The target is a KilA-N domain-containing protein from Halopseudomonas.

Target sequence: MTNTNIITRDYNGNVFHFREDGYFNMTKATKAFGKQLINFWSNVSTTEYILELAAAVDTHWNPNVFSNRLERVQAARSLLTNSFQGRAGGTWGHPKLAVFFARWLDIKFAVFCDMVIDDILNKKAELTITKPEESAVMASL

Starting minibinder sequence: DEEESEEEARLLRRAKRRARYAEKLYKEMMNEPLSKEEFEEKFREFEKIRRRLEEMEDQLSDNSEFLTLAEKFALYPNETRLKFEKLFPGQ

Folding the sequences together gives this model.
């Protein structure tokens, strides 16, 4: 399990939560836009998208091992989200699901989320290879 | 406080009872040889429960047990509609 540090970003007066691996708190975002997460999951387009995304992100994905479509969709959702209990909990979505989900909320917000996630993942990659003095230069930009 | 916690517990118990009935309706729609009218009646009952659970999300959105339940239940309407279209094409 990767680290669980929470990264926060402001958008239009609301605080949104990201992880260092690019996962995004879908539950809190849904509340901020006055929508209900149950309605996102109820959309046919959502279930079609996550089935395709599961196949794209997991090279071992095999939809034929499931007895029915519901089981396939449930497995795809489990692959692409993490759900945690407690005050800091909720459903956290894979970076590539998060952008699709954000479009359902608001298109400008989706662009914002895409840029934040990209920044998080690029900064993590740079820190993995970059020496301390180079990191200081990068932080000043 | 204690009174809000007891109200949350009551709401969660109601959500669980509704979800169990919704699951029963779902299994009947998916597995039993229903007429179009019987299917539509069960789907209307199912949708009524979905609306009630949707209303409860505003009160239970921070409750992790409810979130797990709601996420499971949220997938059923899509599967039910797909089944209906397969059984009764052209409506």
């Amino acid at each position: 399990m990767t680290n669980t540090n929470i990264i926060t970003r402001d958008y239009n007066g609301n605080v949104f939560h990201f992880r260092e691996d690019g996962y995004f708190n879908m539950t809190k975002a849904t509340k901020a836009f006055g929508k209900q997460l149950i309605n996102f999951w109820s959309n046919v387009s959502t279930t079609e998208y996550i089935l395709e995304l599961a196949a794209a992100v997991d090279t071992h994905w095999n939809p034929n091992v499931f007895s029915n479509r519901l089981e396939r969709v449930q497995a795809a959702r489990s692959l692409l989200t993490n759900s945690f209990q407690g005050r800091a909990g909720g459903t956290w979505g894979h970076p590539k699901l998060a952008v699709f989900f954000a479009r359902w909320l608001d298109i400008k917000f989706a662009v914002f989320c895409d840029m934040v996630i990209d920044d998080i993942l690029n900064k993590k990659a740079e820190l993995t290879i970059t020496k301390p003095e180079e990191s200081a230069v990068m932080a000043s930009l | 406080d204690e009174e809000e916690s007891e109200e949350e517990a009551r709401l969660l118990r109601r959500a669980k009872r509704r979800a169990r009935y919704a699951e029963k309706l779902y299994k009947e729609m998916m597995n039993e040889p229903l007429s179009k009218e019987e299917f539509e009646e069960k789907f209307r009952e199912f949708e009524k429960i979905r609306r009630r659970l949707e209303e409860m999300e505003d009160q239970l959105s921070d409750n992790s047990e409810f979130l797990t339940l709601a996420e499971k239940f949220a997938l059923y309407p899509n599967e039910t509609r797909l089944k209906f279209e397969k059984l009764f094409p052209g409506q």

All structures and outcomes described here were predicted by computation, and none was tested in an experiment.

## Round 1: Ser64Tyr and Ala74Tyr

With Ser64Tyr and Ala74Tyr, both in the binder's third helix, the design ranked worse than the start. Ser64 had rested against the target's Gln85, while Ala74 had sat against the target's Ile38 and Trp41 and made a backbone hydrogen bond to Ser42. The mutant could not be placed reliably on the target. Two bulky rings in place of small side chains may have crowded the interface, though neither could be blamed individually. The starting design was retained.

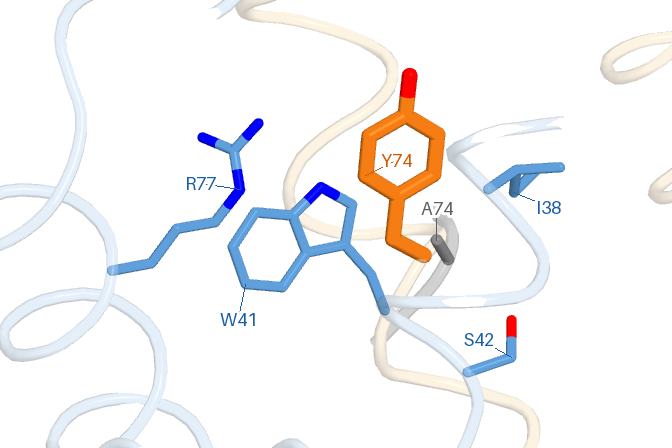
Ala74Tyr beside the target's Ile38, Trp41, Ser42 and Arg77, with the old side chain gray, the new one orange and target residues blue. Throughout, dashed lines are the polar contacts of just the one model drawn; some don't hold up in repeat predictions, and the text doesn't count them.

## Round 2: Thr68Glu

Thr68Glu, also in the third helix, made the design more likely to bind, by the model. Threonine had made no lasting contact, whereas glutamate formed a salt bridge with the target's Arg77. Its greater reach and negative charge probably accounted for the gain. Nearby contacts shifted too, with the binder's Glu71 giving up a backbone hydrogen bond to Arg77 and meeting the target's Leu37. This became the best design so far.

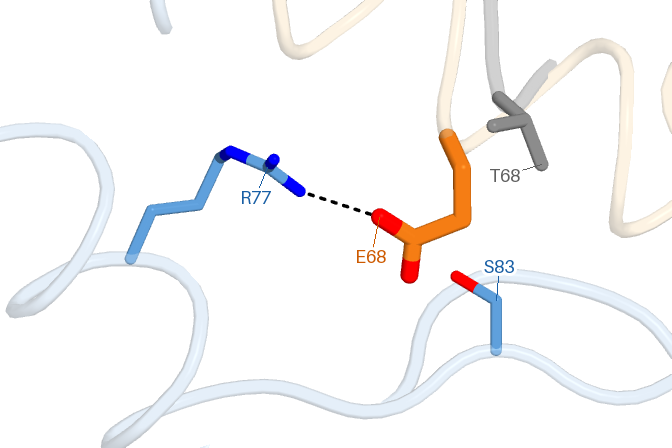
Thr68Glu with the target's Arg77 and Ser83.

## Round 3: Leu82Ile

Exchanging one branched hydrocarbon for another through Leu82Ile, late in the third helix, left the ranking about the same. Both side chains lay against the target's Arg69, so this contact appeared indifferent to where the branch fell. The mutation was not kept.

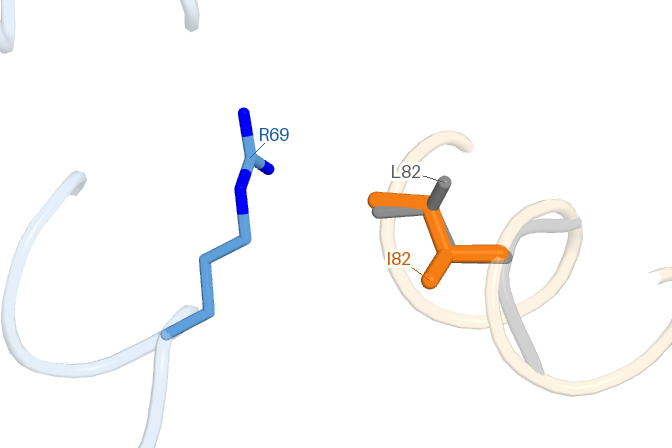
Leu82Ile next to the target's Arg69.

## Round 4: Glu68Leu

Glu68Leu was expected to hurt binding. The salt bridge to the target's Arg77 disappeared, and leucine found no consistent partner. Several neighboring contacts reverted to their starting pattern. Since leucine favors helices and is close to glutamate in size, the loss suggested that the charge was what mattered. Glu68 stayed.

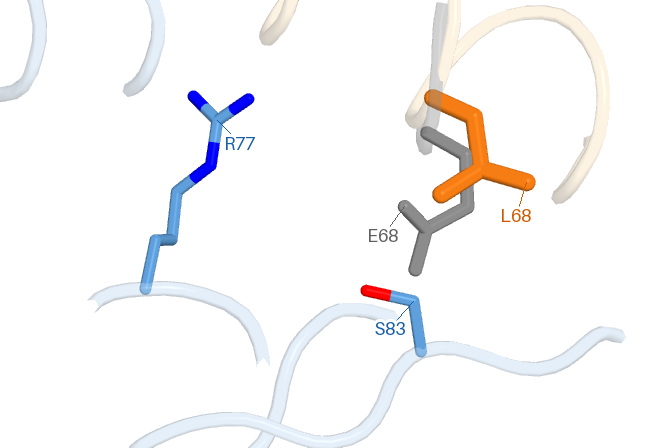
Glu68Leu with the target's Arg77 and Ser83.

## Round 5: Glu79Tyr and Arg81Lys

The design carrying Glu79Tyr and Arg81Lys, both in the third helix, ranked far worse. Glu79 had formed a salt bridge with the target's Arg69 and leaned on Leu70, while Arg81 had only grazed the target's Ser42. No dependable complex emerged for the mutant. Trading a paired charge for a neutral ring was the more drastic change and a plausible cause, but the two were not tested apart. Both were dropped.

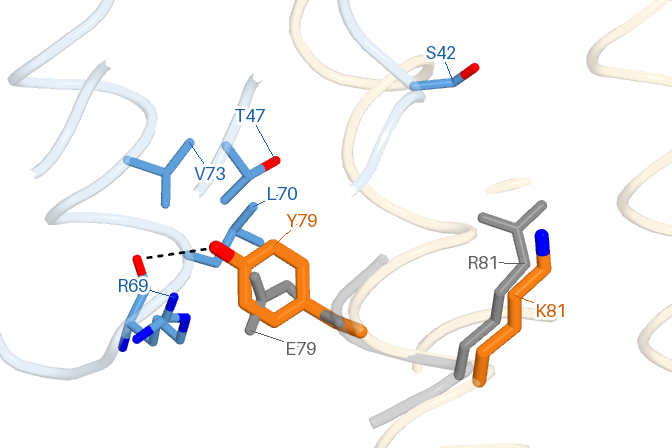
Glu79Tyr and Arg81Lys with the target's Ser42, Thr47, Arg69, Leu70 and Val73.

## Round 6: Ser61Glu and Asn63His

Ser61Glu and Asn63His, in the loop before the binder's third helix, made little difference to the ranking. Serine's hydrogen bond to the target's Lys31 became a salt bridge, and histidine, like asparagine, only brushed the target's Gln85. An ion pair near solvent can repay little more than the cost of displacing water, which may explain why this one brought no advantage. Neither mutation was adopted.

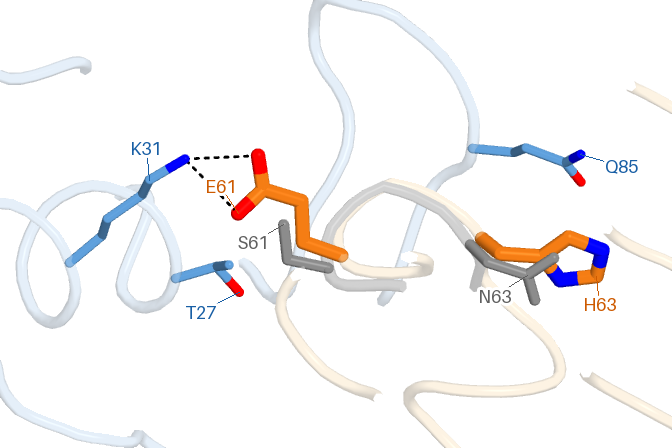
Ser61Glu and Asn63His with the target's Thr27, Lys31 and Gln85.

## Round 7: Glu54Leu and Asn63Thr

Glu54Leu in the second helix, combined with Asn63Thr in the loop, left the design less likely to bind, by the model. Glu54 had lain against the target's Gln36 and Ile38 and hydrogen-bonded to Asn39. Leucine touched the same residues and made a backbone hydrogen bond to Gln36, but could not keep the bond to Asn39. Position 63 remained marginal. Covering a polar amide without pairing it may have been costly, and the pair was discarded.

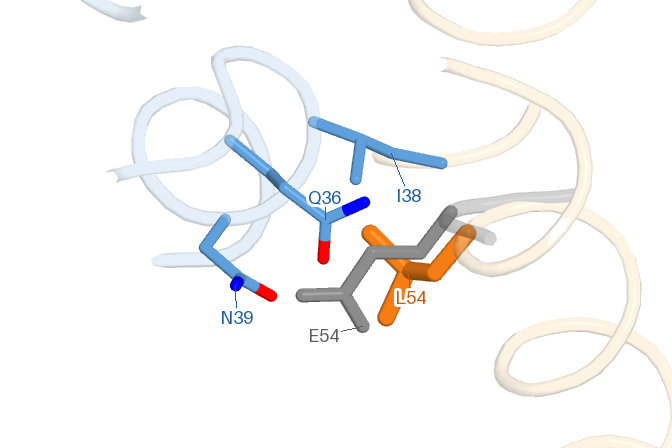
Glu54Leu with the target's Gln36, Ile38 and Asn39.

## Round 8: Ala74Lys

On its own, Ala74Lys made the design rank far worse. Alanine's methyl group had nestled against the target's Ile38 and Trp41, and with lysine the binder's placement became uncertain. A long, charged side chain probably had neither room nor a partner on this hydrophobic patch. Together with the tyrosine of round 1, the result pointed to a need for a small residue. Ala74 remained.

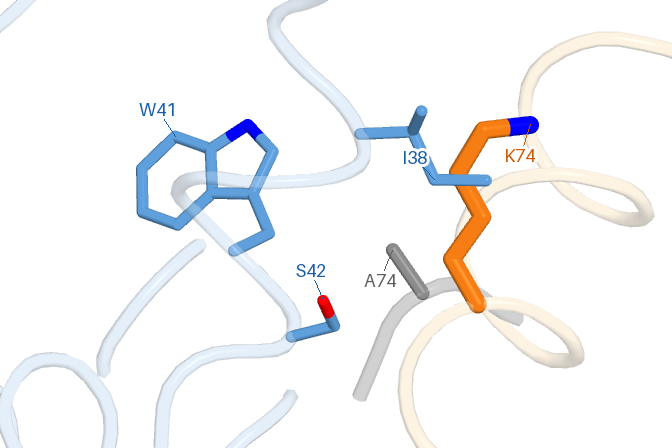
Ala74Lys with the target's Ile38, Trp41 and Ser42.

## Round 9: Glu65Asn and Glu68Tyr

Replacing two third-helix glutamates, through Glu65Asn and Glu68Tyr, was expected to hurt. Position 65 lost a faint contact with the target's Gln85, and position 68 lost its salt bridge to Arg77. Aromatic rings can stack against arginine, but this tyrosine did not settle on the target. The result agreed with round 4, although position 65 may have contributed. Both glutamates were retained.

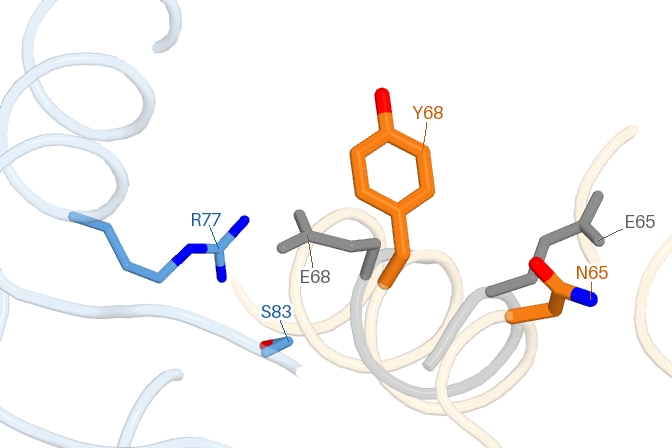
Glu68Tyr and Glu65Asn with the target's Arg77 and Ser83.

## Round 10: Lys72Tyr

After Lys72Tyr, midway along the third helix, the design ranked much as before. Both residues lay against the target's Gln74 and made a backbone hydrogen bond to it. A bond made through the backbone can survive a change of side chain, which may explain the tolerance. The best design so far kept its lysine.

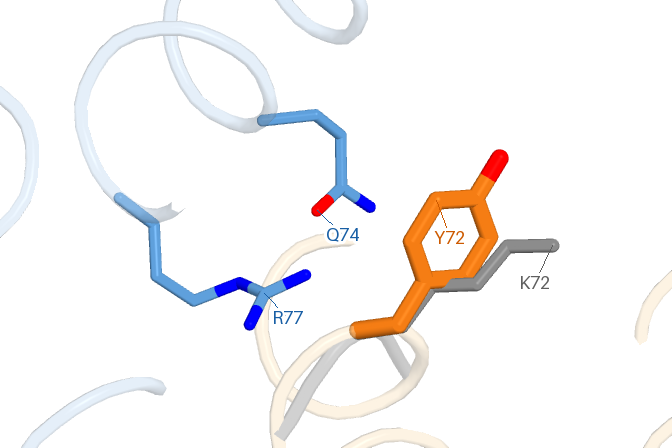
Lys72Tyr with the target's Gln74 and Arg77.

## Round 11: Tyr26Met and Ser61Glu

Pairing Tyr26Met in the first helix with Ser61Glu in the loop gave a worse ranking. Methionine still touched the target's Leu70, and Glu61 again paired with Lys31. However, the binder's Glu54 lost its hydrogen bond to the target's Asn39, and Glu57 lost its bond to the backbone of Leu37. Ser61Glu had been tolerated in round 6, so suspicion fell on the loss of the ring, without proof. Neither mutation went forward.

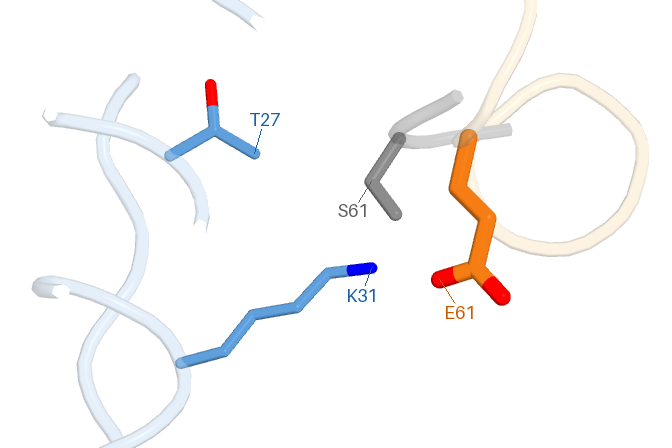
Ser61Glu with the target's Thr27 and Lys31.

## Round 12: Glu71Val and Asn78Leu

The third-helix mutations Glu71Val and Asn78Leu made the design less likely to bind, by the model. Glu71 had reached the target's Leu37, Trp41, Arg77 and Thr91, with hydrogen bonds to Trp41 and Thr91, while the shorter valine met only Trp41 and Arg77. Leu78 preserved the contact with the target's Val44 but lost asparagine's hydrogen bonds to the backbone of Ser42 and Asn43. Shorter reach at 71 or lost polarity at 78 could have been responsible, and both mutations were set aside.

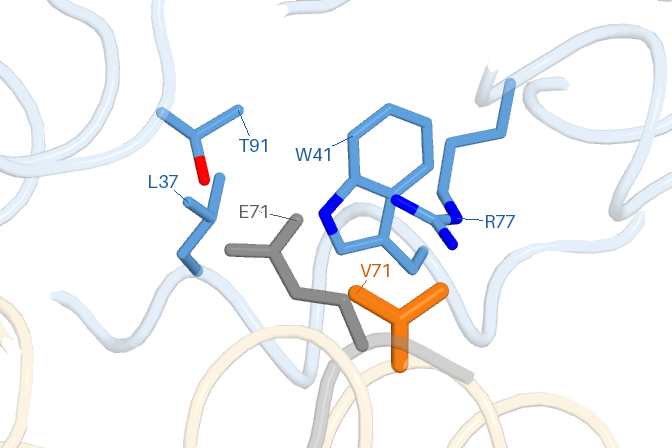
Glu71Val with the target's Leu37, Trp41, Arg77 and Thr91.

## Round 13: Asn63His and Arg81Lys

Brought together, Asn63His and Arg81Lys were expected neither to help nor to hurt. This time histidine hydrogen-bonded to the target's Gln85, while lysine lost arginine's slight contact with Ser42. Both positions seemed peripheral, and the tolerance of Lys81 strengthened the case against Glu79Tyr in round 5. The best design so far was unchanged.

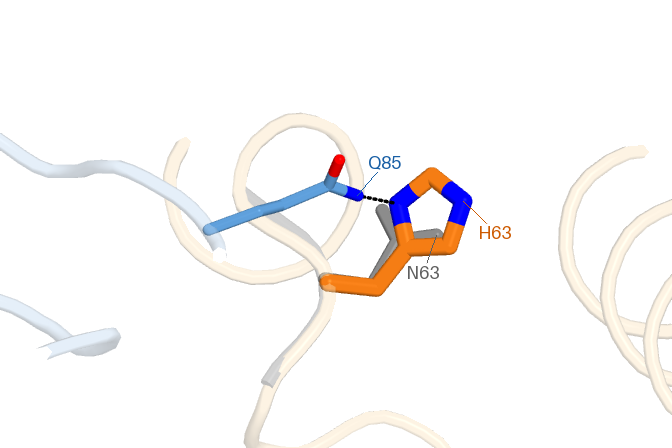
Asn63His beside the target's Gln85.

## Round 14: Tyr26Arg

The single mutation Tyr26Arg ranked worse. Arginine still reached the target's Leu70, but the binder's Glu71 parted from the target's Leu37, and Lys72 lost its backbone bond to Gln74. The contact at position 26 did not itself explain the decline. Since arginine and methionine are both flexible, one inference was that a rigid ring covered Leu70 or braced the binder better. Tyr26 was kept.

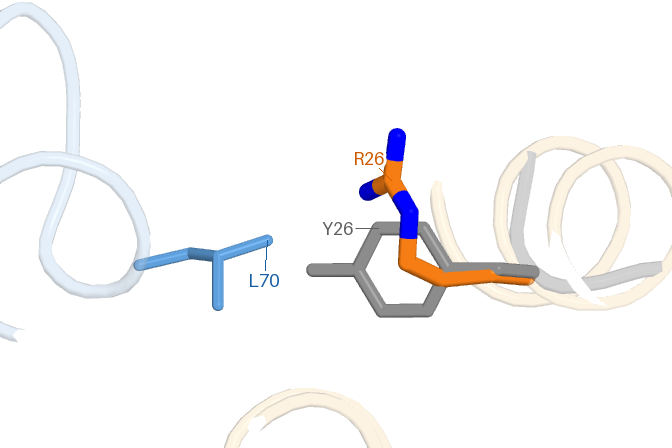
Tyr26Arg against the target's Leu70.

## Round 15: Glu2Asp and Glu71Met

With Glu2Asp and Glu71Met, the design ranked far better. Position 2, at the start of the first helix, stayed clear of the target. Methionine gave up glutamate's hydrogen bonds and its contact with the target's Leu37, but lay against Trp41, Arg77 and Thr91. The binder's Leu53 and Phe73 also came to rest on the target's Ile38, which Ala74 left for Ser42.

Position 71 was the likelier source of the gain, although it was not isolated. Methionine has the reach that valine lacked and may have covered the tryptophan without the cost of burying a charge. Both mutations entered the best design so far.

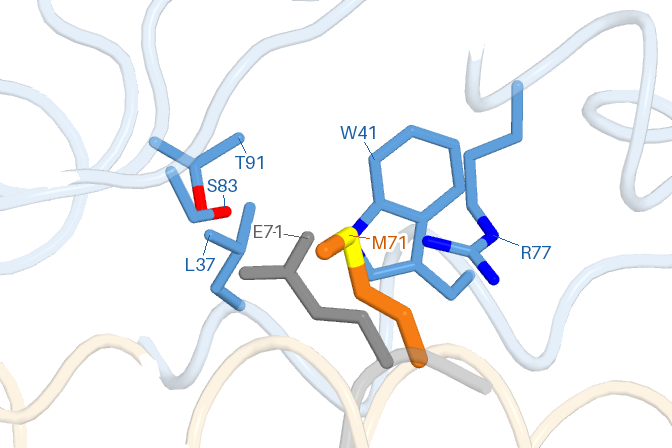
Glu71Met with the target's Leu37, Trp41, Arg77, Ser83 and Thr91.

## Round 16: Leu67Pro and Glu68Ile

Leu67Pro and Glu68Ile, neighbors in the third helix, made the design far less likely to bind, by the model. Leu67 had touched the target's Gly90, and Glu68 had paired with Arg77 and hydrogen-bonded to Ser83. The mutant's position on the target could not be trusted. Proline lacks the backbone hydrogen that a helix uses and isoleucine cannot form a salt bridge, so either could have contributed. Both were rejected.

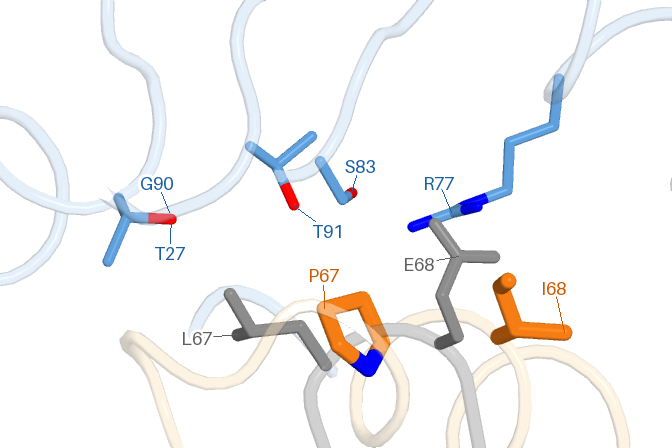
Leu67Pro and Glu68Ile with the target's Thr27, Arg77, Ser83, Gly90 and Thr91.

## Round 17: Arg50His and Asp62Phe

Arg50His in the second helix, with Asp62Phe in the loop, was expected to help. Histidine preserved arginine's hydrogen bond to the target's Asn39 and added contact with Ile38. Asp62 had only skimmed the target's Phe84 and Gln85, but phenylalanine settled between Thr27, Lys28 and Lys31 on one side and Gly86, Arg87, Gly89 and Gly90 on the other. Its backbone also hydrogen-bonded to that of Gly86.

Glycines leave flat backbone exposed and lysines offer hydrocarbon stems, which plausibly suited a ring. The binder's Leu82 lost touch with the target's Arg69. Both mutations were kept, and their shares of the gain remained unknown.

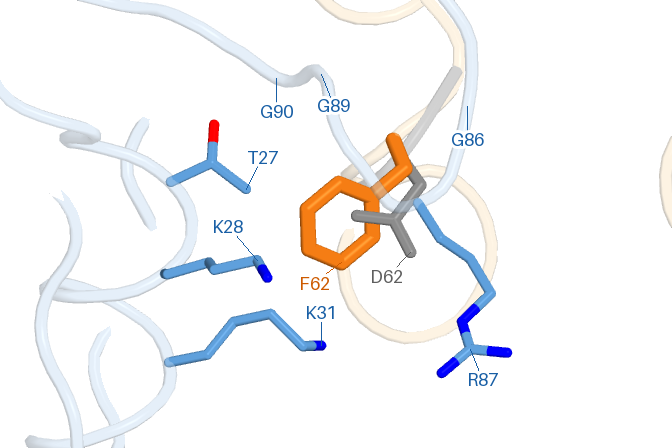
Asp62Phe among the target's Thr27, Lys28, Lys31, Gly86, Arg87, Gly89 and Gly90.

## What the predictions favored

The best design overall came from round 17 and carried Glu2Asp, Arg50His, Asp62Phe, Thr68Glu and Glu71Met. It ranked far better than the start, and its interface was predicted with confidence.

Final sequence: DDEESEEEARLLRRAKRRARYAEKLYKEMMNEPLSKEEFEEKFREFEKIHRRLEEMEDQLSFNSEFLELAMKFALYPNETRLKFEKLFPGQ

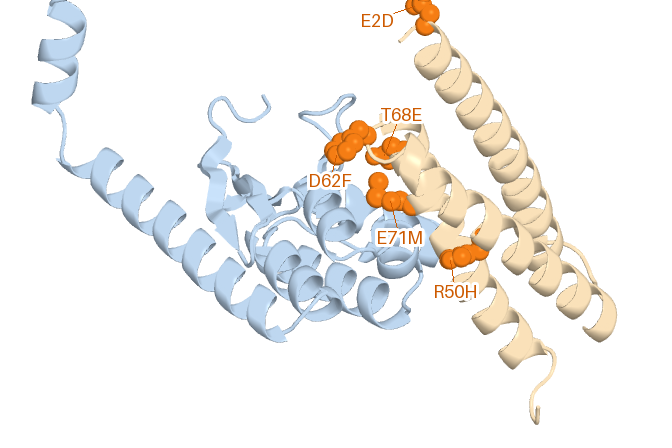
The final complex, with the target pale blue, the binder pale orange and the side chains that differ from the start as orange spheres.

The predictions favored a binder whose third helix covered the target's Trp41 with a long, nonpolar residue at 71 and a small one at 74, flanked by glutamates at 68 and 79 for the target's Arg77 and Arg69. They also favored aromatic rings at 26, against the target's Leu70, and at 62, beside its glycine-rich loop. The binder's Leu53 and Phe73 covered the target's Ile38, while polar residues at 50, 54, 57 and 78 satisfied Asn39 and exposed target backbone. Support was most direct for Tyr26, Glu68 and Ala74, which were each tested alone.

The changes to avoid, by the model, were bulk at 74, loss of the ring at 26 and loss of the charge at 68. Paired mutations also cautioned against removing the charge at 79, shortening 71, placing proline at 67 and putting leucine at 54 or 78. Extra polar contacts at 61 and 63 brought no predicted benefit.